Researcher: A single tryptophan stands out in this helical site on the flagellar protein FliJ, at one end of a hydrophobic strip edged with charged residues.

The target sequence is MKDRSKKIERILQVQKKMHEVAEWELADISRQGSALDQERRALIEALNDDDTFHGLFVDAKVKRLSRLSSEADQLARRQAEQTAQVLAQARRLKTTERLSGKLERESRKAEERRSFQLLLEAFARPTDASPA

The starting minibinder is SRRKRRRVARARRMLASLRAVERLPRRLPVDDAELRRRFYRKVREAKEAFQRFLRAVDDGADDDEIDDLEDDAFDAFIEAMDEYARVPRRAAR

This is the structural model for those sequences.
């Protein structure tokens, strides 16, 4: 209540943390996507391999490929949602940073005016001691 | 009021973030059982702090009480997210 600047700094601190968490989650989704892509490519290569034990386990591999493709679709939707969250948090953070910067500059200017006024008063004030 | 609605909306977004991170460590191996237990405790404490704040707003508590509860919730949130940052984030193997 007393200091709007202190409250804005608290909000900035929590918004930075929310943005960091959203970015960490997006990175994790991206890693999962790369792992899925790698697994899907390996299954496709195995299905195209037509040598020893021809046709063995083809049904299981096709079923697994279908499941991995469904998981990839779900992950793509999560990635889009998380990207939107990262952007929303970035916009909120940027707005709060601009407000914090404005309040900091206003505070600095007020301190400079106060310091200058005190200096003027010190030079203009008669001494407490007897004049000579 | 518009200020009150913004504070409530922010608290609900912070609760959603807590619920999201609470789900992630369940999928990852955690070699330090104490670190994992501390993380879940901090998340629970943060969720409880935000729910106290939201109840106080709904009950019409005075501004000083609402401010104190919000600050407590912010502190607990930061502590929980600091613990989350310490949990190892490994690809599944």
């Amino acid at each position: 209540m007393k200091d709007r600047s202190k409250k804005i700094e608290r909000i900035l601190q929590v918004q930075k943390k929310m943005h960091e968490v959203a970015e960490w989650e997006l990175a994790d989704i991206s890693r999962q996507g790369s792992a899925l892509d790698q697994e899907r490519r390996a299954l496709i290569e195995a299905l195209n391999d037509d040598d020893t034990f021809h046709g063995l386990f083809v049904d299981a591999k096709v079923k697994r490929l279908s499941r991995l493709s469904s998981e990839a679709d779900q992950l793509a939707r999560r990635q889009a949602e998380q990207t939107a969250q990262v952007l929303a948090q970035a916009r909120r953070l940027k707005t709060t940073e601009r407000l914090s910067g404005k309040l900091e500059r206003e505070s600095r200017k007020a301190e400079e005016r106060r310091s200058f006024q005190l200096l003027l008063e010190a030079f203009a004030r008669p001494t407490d001691a007897s004049p000579a | 009021s518009r200020r009150k609605r913004r504070r409530v909306a922010r608290a609900r977004r912070m609760l959603a973030s807590l619920r999201a991170v609470e789900r992630l460590p369940r999928r990852l191996p955690v070699d330090d059982a104490e670190l994992r237990r501390r993380f879940y405790r901090k998340v629970r404490e943060a969720k409880e702090a935000f729910q106290r704040f939201l109840r106080a707003v709904d009950d019409g508590a005075d501004d000083d009480e609402i401010d104190d509860l919000e600050d407590d919730a912010f502190d607990a949130f930061i502590e929980a997210m600091d613990e989350y940052a310490r949990v190892p984030r490994r690809a599944a193997r």

Modeller: All the structures and binding outcomes here are computational predictions, and none has been measured. The binder meets the site mainly through helices 1 and 3. Each mutant is compared with the incumbent, the best design so far.

Researcher: Estimate whether R89E improves, impairs or maintains binding.

Modeller: It likely improves binding, and the mutant becomes the incumbent. Binder Arg89, in a loop, sits near the similarly charged target Arg31, whereas Glu89 has no lasting contact. Removing that unfavourable encounter may help. Elsewhere, binder Ser17, Ala20 and Val21 gain packing against target Val21, Glu25 and Trp24, respectively.

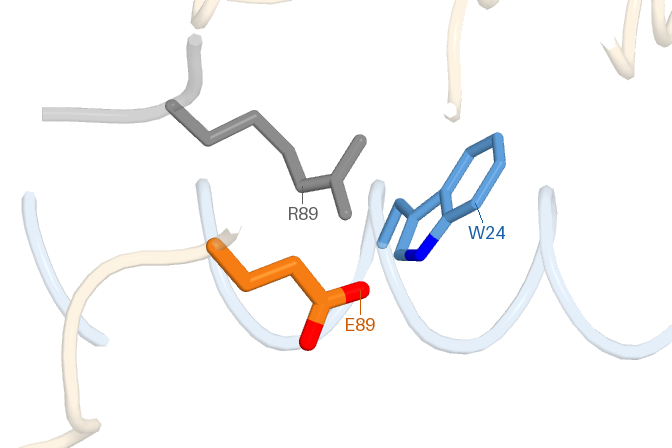
R89E near target Trp24, with the old side chain gray, the new one orange and the target blue. In every panel, a dashed line is a polar contact in that particular model; only those that persist from model to model count as bonds in the text.

Researcher: Is binding impaired by R13F with S17I?

Modeller: Yes, severely, in the prediction. Both are on helix 1, where Arg13 rests against target Arg92 despite their like charges, and Ser17 touches target Val21. The mutant has no reliable bound arrangement, so neither mutation can be singled out.

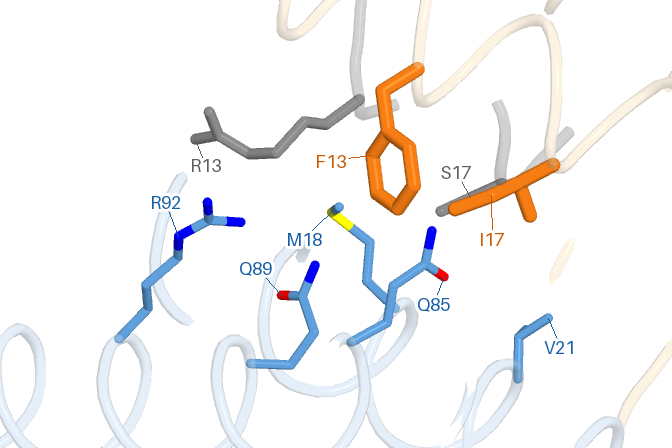
R13F and S17I with target Met18, Val21, Gln85, Gln89 and Arg92.

Researcher: What verdict would you give L24Y with E70W?

Modeller: Very unfavourable; predicted binding drops sharply. Loop residue Leu24 lies against target Trp24, Glu25 and Asp28, while Glu70 on helix 3 forms a salt bridge with target Lys7. The mutant cannot be placed with confidence. Tryptophan cannot keep that bridge, and tyrosine may fit poorly in leucine's space.

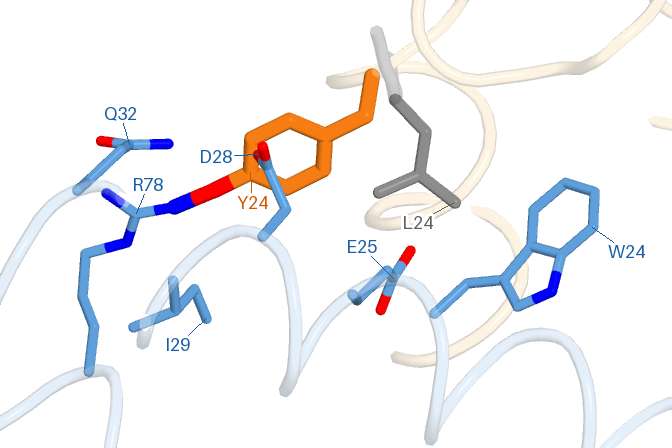
L24Y amid target residues including Trp24, Glu25 and Asp28.

Researcher: What happens when the binder carries R10I and R93Y?

Modeller: Binding probably deteriorates greatly, and no dependable pose emerges. Binder Arg10 on helix 1 leans on target Ile11, while loop residue Arg93 has no regular partner. A short, branched isoleucine might lack arginine's reach, although the pair leaves the cause open.

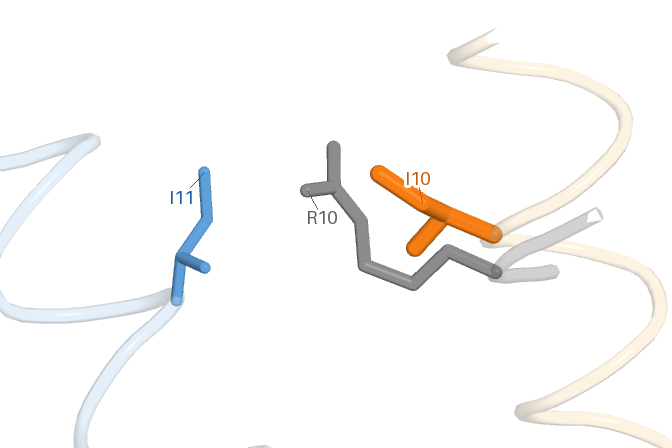
R10I beside target Ile11.

Researcher: Any binding benefit from E89K?

Modeller: No predicted benefit and no harm, so Glu89 stays. Neither side chain engages the target consistently. Since lysine restores a positive charge without evident cost, charge alone does not explain the gain from replacing arginine here.

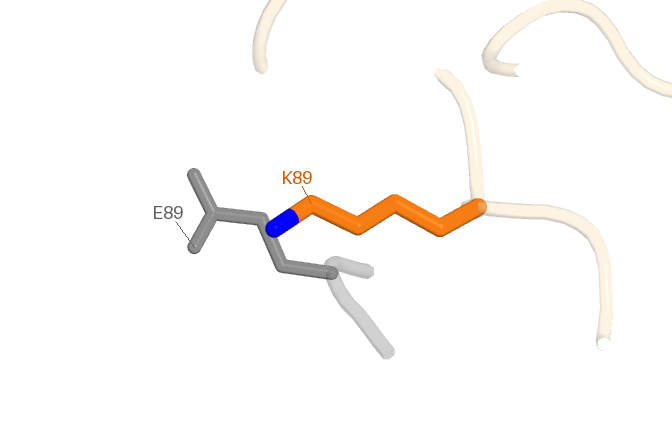
E89K, with no target residue close enough to draw.

Researcher: Does A20L with D75W improve, impair or maintain binding?

Modeller: It likely impairs binding badly, leaving the pose uncertain. Ala20 on helix 1 sits against target Glu25, and Asp75 on helix 3 pairs with target Arg10. Both mutations put hydrophobic bulk beside charged residues, and one removes a salt bridge, so crowding or lost attraction could contribute.

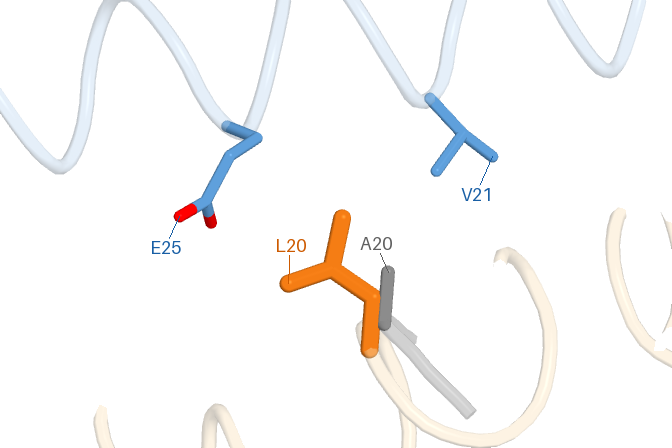
A20L with target Val21 and Glu25.

Researcher: Is binding impaired by M14F with L24P?

Modeller: Yes, a large loss is predicted, without a trustworthy pose. Met14 on helix 1 nestles against target Val14 and Met18, where a rigid ring may fit less well than flexible methionine. Proline could also reshape the loop that holds Leu24 against target Trp24, Glu25 and Asp28.

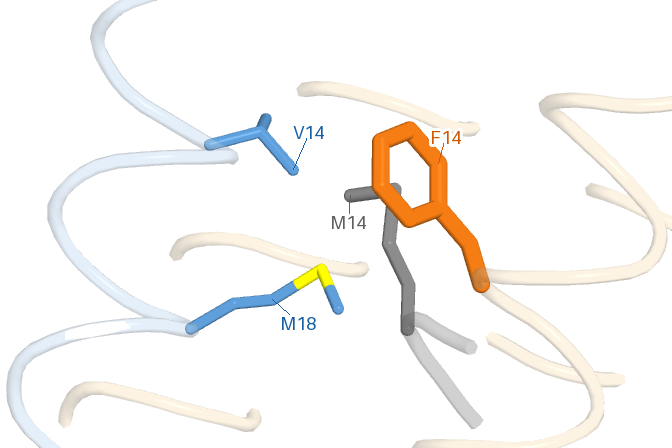
M14F with target Val14 and Met18.

Researcher: What is your verdict on R93H?

Modeller: Neutral; computed binding is flat, and the incumbent keeps Arg93. Neither arginine nor histidine holds a target contact from this loop position, which probably explains the indifference.

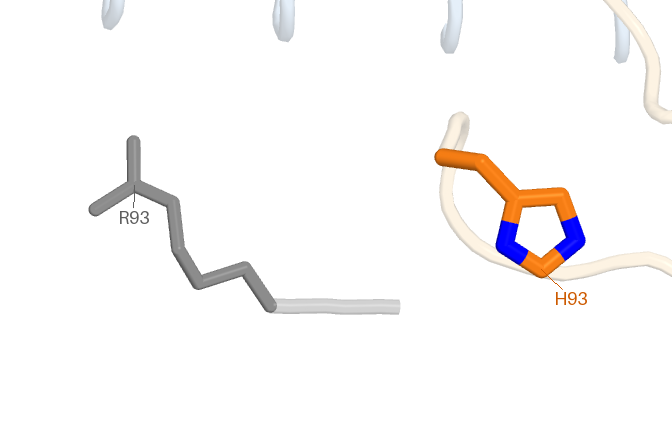
R93H, with no target residue within drawing range.

Researcher: What happens to binding with D71A and F74Y?

Modeller: It probably deteriorates sharply, with no convincing placement of the binder. On helix 3, Asp71 forms salt bridges with target Lys7 and Arg10, and Phe74 covers target Arg10, Ile11 and Val14. Alanine removes the charge, while tyrosine brings a hydroxyl to a largely nonpolar contact. This pair alone cannot separate those effects.

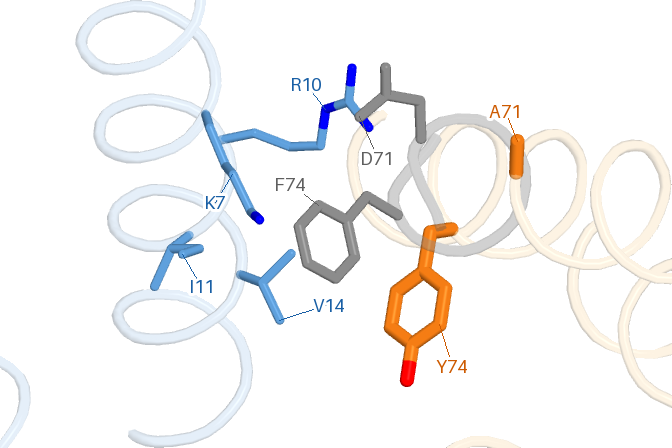
D71A and F74Y with target Lys7, Arg10, Ile11 and Val14.

Researcher: Any benefit from Y84A?

Modeller: Neither benefit nor harm is expected, and Tyr84 stays. At this helix 3 position, alanine still touches target Trp24, suggesting that the aromatic ring is dispensable. Binder Ser17 and Val21 lose contact with target Val21, and binder Pro25 with target Asp28, at no apparent cost.

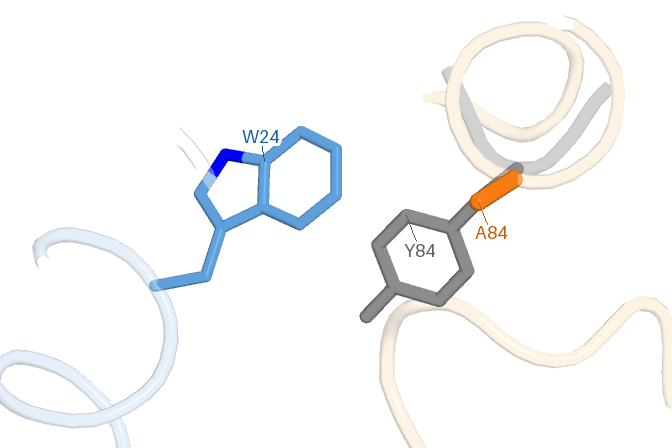
Y84A beside target Trp24.

Researcher: Estimate the effect of R10Q with F77L.

Modeller: It likely impairs binding heavily, and the pose is unresolved. Binder Arg10 touches target Ile11, while Phe77 on helix 3 spans target Val14, Lys17 and Met18. Leucine may cover that patch less fully. Both mutants that replace Arg10 fare poorly, but each carries a second mutation.

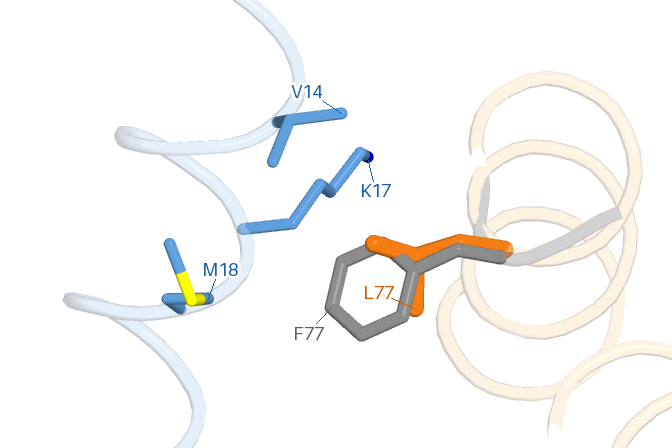
F77L laid onto the incumbent's pose, with target Val14, Lys17 and Met18.

Researcher: Is binding impaired by V21L with E70P?

Modeller: Yes, modelled binding is far weaker, with no credible pose. Binder Val21 on helix 1 fits against target Val21 and Trp24, where leucine may be too large. Proline removes Glu70's bridge to target Lys7 and could disturb helix 3. Either mutation might be responsible.

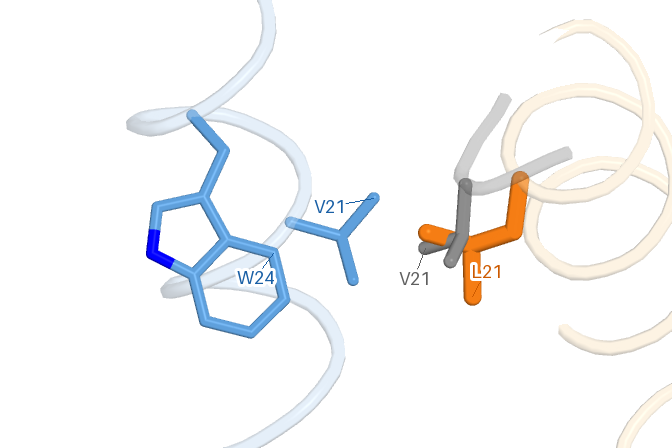
V21L laid onto the incumbent's pose, with target Val21 and Trp24.

Researcher: What verdict would you give E89Y?

Modeller: Strongly unfavourable; predicted binding falls a long way. Unlike Glu89, tyrosine settles against target Trp24, but the binder shifts and its Pro25 leaves target Asp28. The new contact may draw the binder out of a better alignment. Both preferred residues here, glutamate and lysine, stay clear of the target.

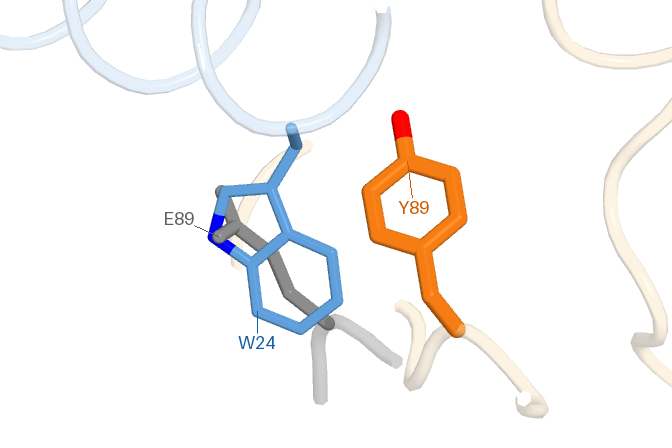
E89Y near target Trp24, with the old binder laid onto the new pose.

Researcher: What happens when the binder carries R13Y?

Modeller: Binding probably deteriorates greatly. Tyrosine trades arginine's contact with target Arg92 for packing against target Met18 and Gln89, plus hydrogen bonds to Gln85 and Gln89. Meanwhile, binder Arg10 loses target Ile11 and binder Leu24 loses target Glu25. The local gains seem to come at the expense of the wider fit.

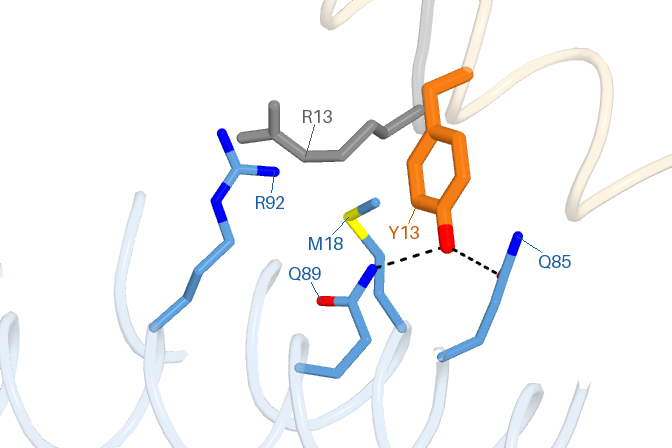
R13Y with target Met18, Gln85, Gln89 and Arg92.

Researcher: Any binding benefit from F50L with I78L?

Modeller: Yes, a predicted benefit, and both mutations join R89E in the incumbent. Position 50 on helix 2 has no persistent target contact with either side chain. On helix 3, Leu78 meets target Gln13 and Val14 just as isoleucine does. The contacts don't explain the gain, and neither mutation can take sole credit.

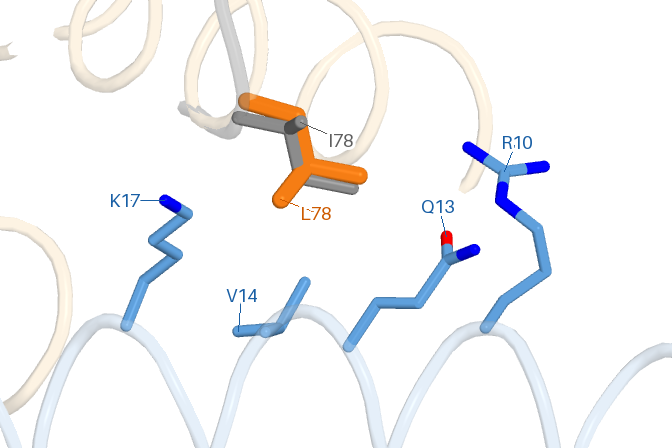
I78L with target Arg10, Gln13, Val14 and Lys17.

Researcher: Does F74Y with D75S improve, impair or maintain binding?

Modeller: It likely maintains binding, so the incumbent stands. Tyr74 keeps target Arg10 and Val14 but loses Ile11, and Ser75 gives up the bridge to target Arg10. This tolerance casts suspicion on D71A in the earlier pairing with F74Y. It also suggests that added bulk is the trouble with A20L and D75W, though the backgrounds differ.

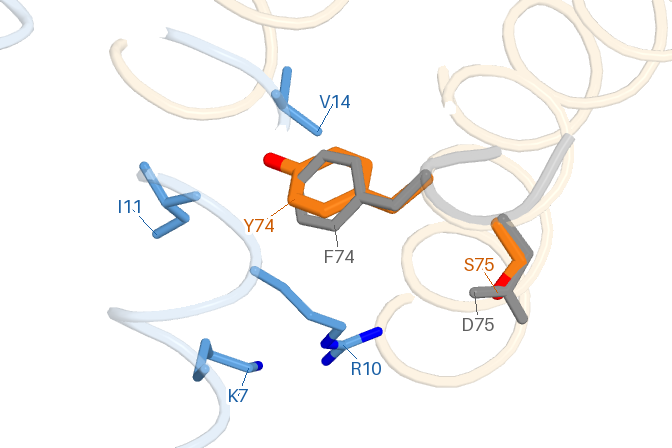
F74Y and D75S with target Lys7, Arg10, Ile11 and Val14.

Researcher: Is binding impaired by S17I with D82E?

Modeller: Yes, it is predicted to weaken. Ile17 reaches target Met18 as well as Val21. On helix 3, Asp82 only grazes target Lys17, and Glu82 has no stable partner. Binder Arg27 gains a salt bridge to target Asp28, and Tyr84 a hydrogen bond to target Glu25. However, binder Ala20, Val21 and Leu24 lose target Glu25, Val21 and Asp28, respectively, which may outweigh those additions.

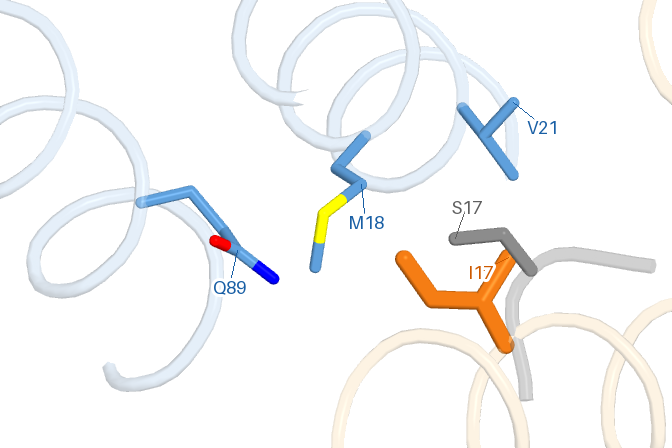
S17I with target Met18, Val21 and Gln89.

Researcher: What verdict would you give A85E with P88R?

Modeller: Neutral; expected binding is flat, and neither is kept. Ala85 on helix 3 and Pro88 in the loop lack consistent contacts. Glu85 bridges to target Lys17 but approaches the like charge of target Glu20, while Arg88 lies against target Trp24. Binder Arg27 gains a bridge to target Asp28, but Ala20 loses target Glu25 and Phe77 loses target Lys17. The changes plausibly cancel.

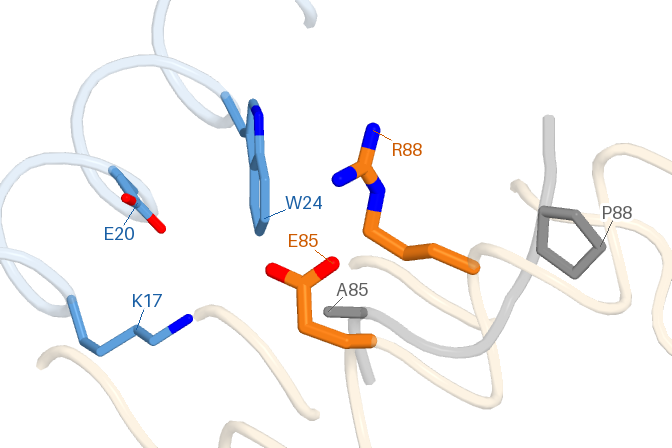
A85E and P88R with target Lys17, Glu20 and Trp24.

Researcher: Which design is best overall?

Modeller: The one carrying F50L, I78L and R89E, which has a confidently modelled interface and is predicted to bind better than the start.

Its sequence is SRRKRRRVARARRMLASLRAVERLPRRLPVDDAELRRRFYRKVREAKEALQRFLRAVDDGADDDEIDDLEDDAFDAFLEAMDEYARVPERAAR

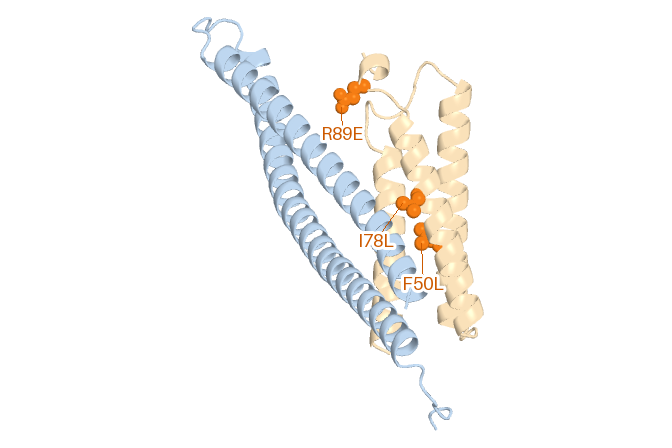
The final complex, with the target pale blue, the binder pale orange, and the F50L, I78L and R89E side chains as orange spheres.

Researcher: What does this target want from a binder?

Modeller: The predictions favour nonpolar side chains fitted along the target strip of Ile11, Val14, Met18, Val21 and Trp24. The binder supplies Met14, Val21 and Leu24 from helix 1 and its following loop, and Phe74, Phe77, Leu78 and Met81 from helix 3. At the edge, acidic binder residues 70 and 71 complement target Lys7, while Asp75's charge and Tyr84's ring appear optional.

They also favour keeping binder Arg13, probably Arg10, and small residues at 17 and 20, with glutamate or lysine at 89 staying off the target. Tyrosine at 13 or 89 is the clearest thing to avoid. Extra bulk or proline at the interface also looks risky, although that evidence comes from paired mutations. New contacts seem to be worth little when they displace the existing packing.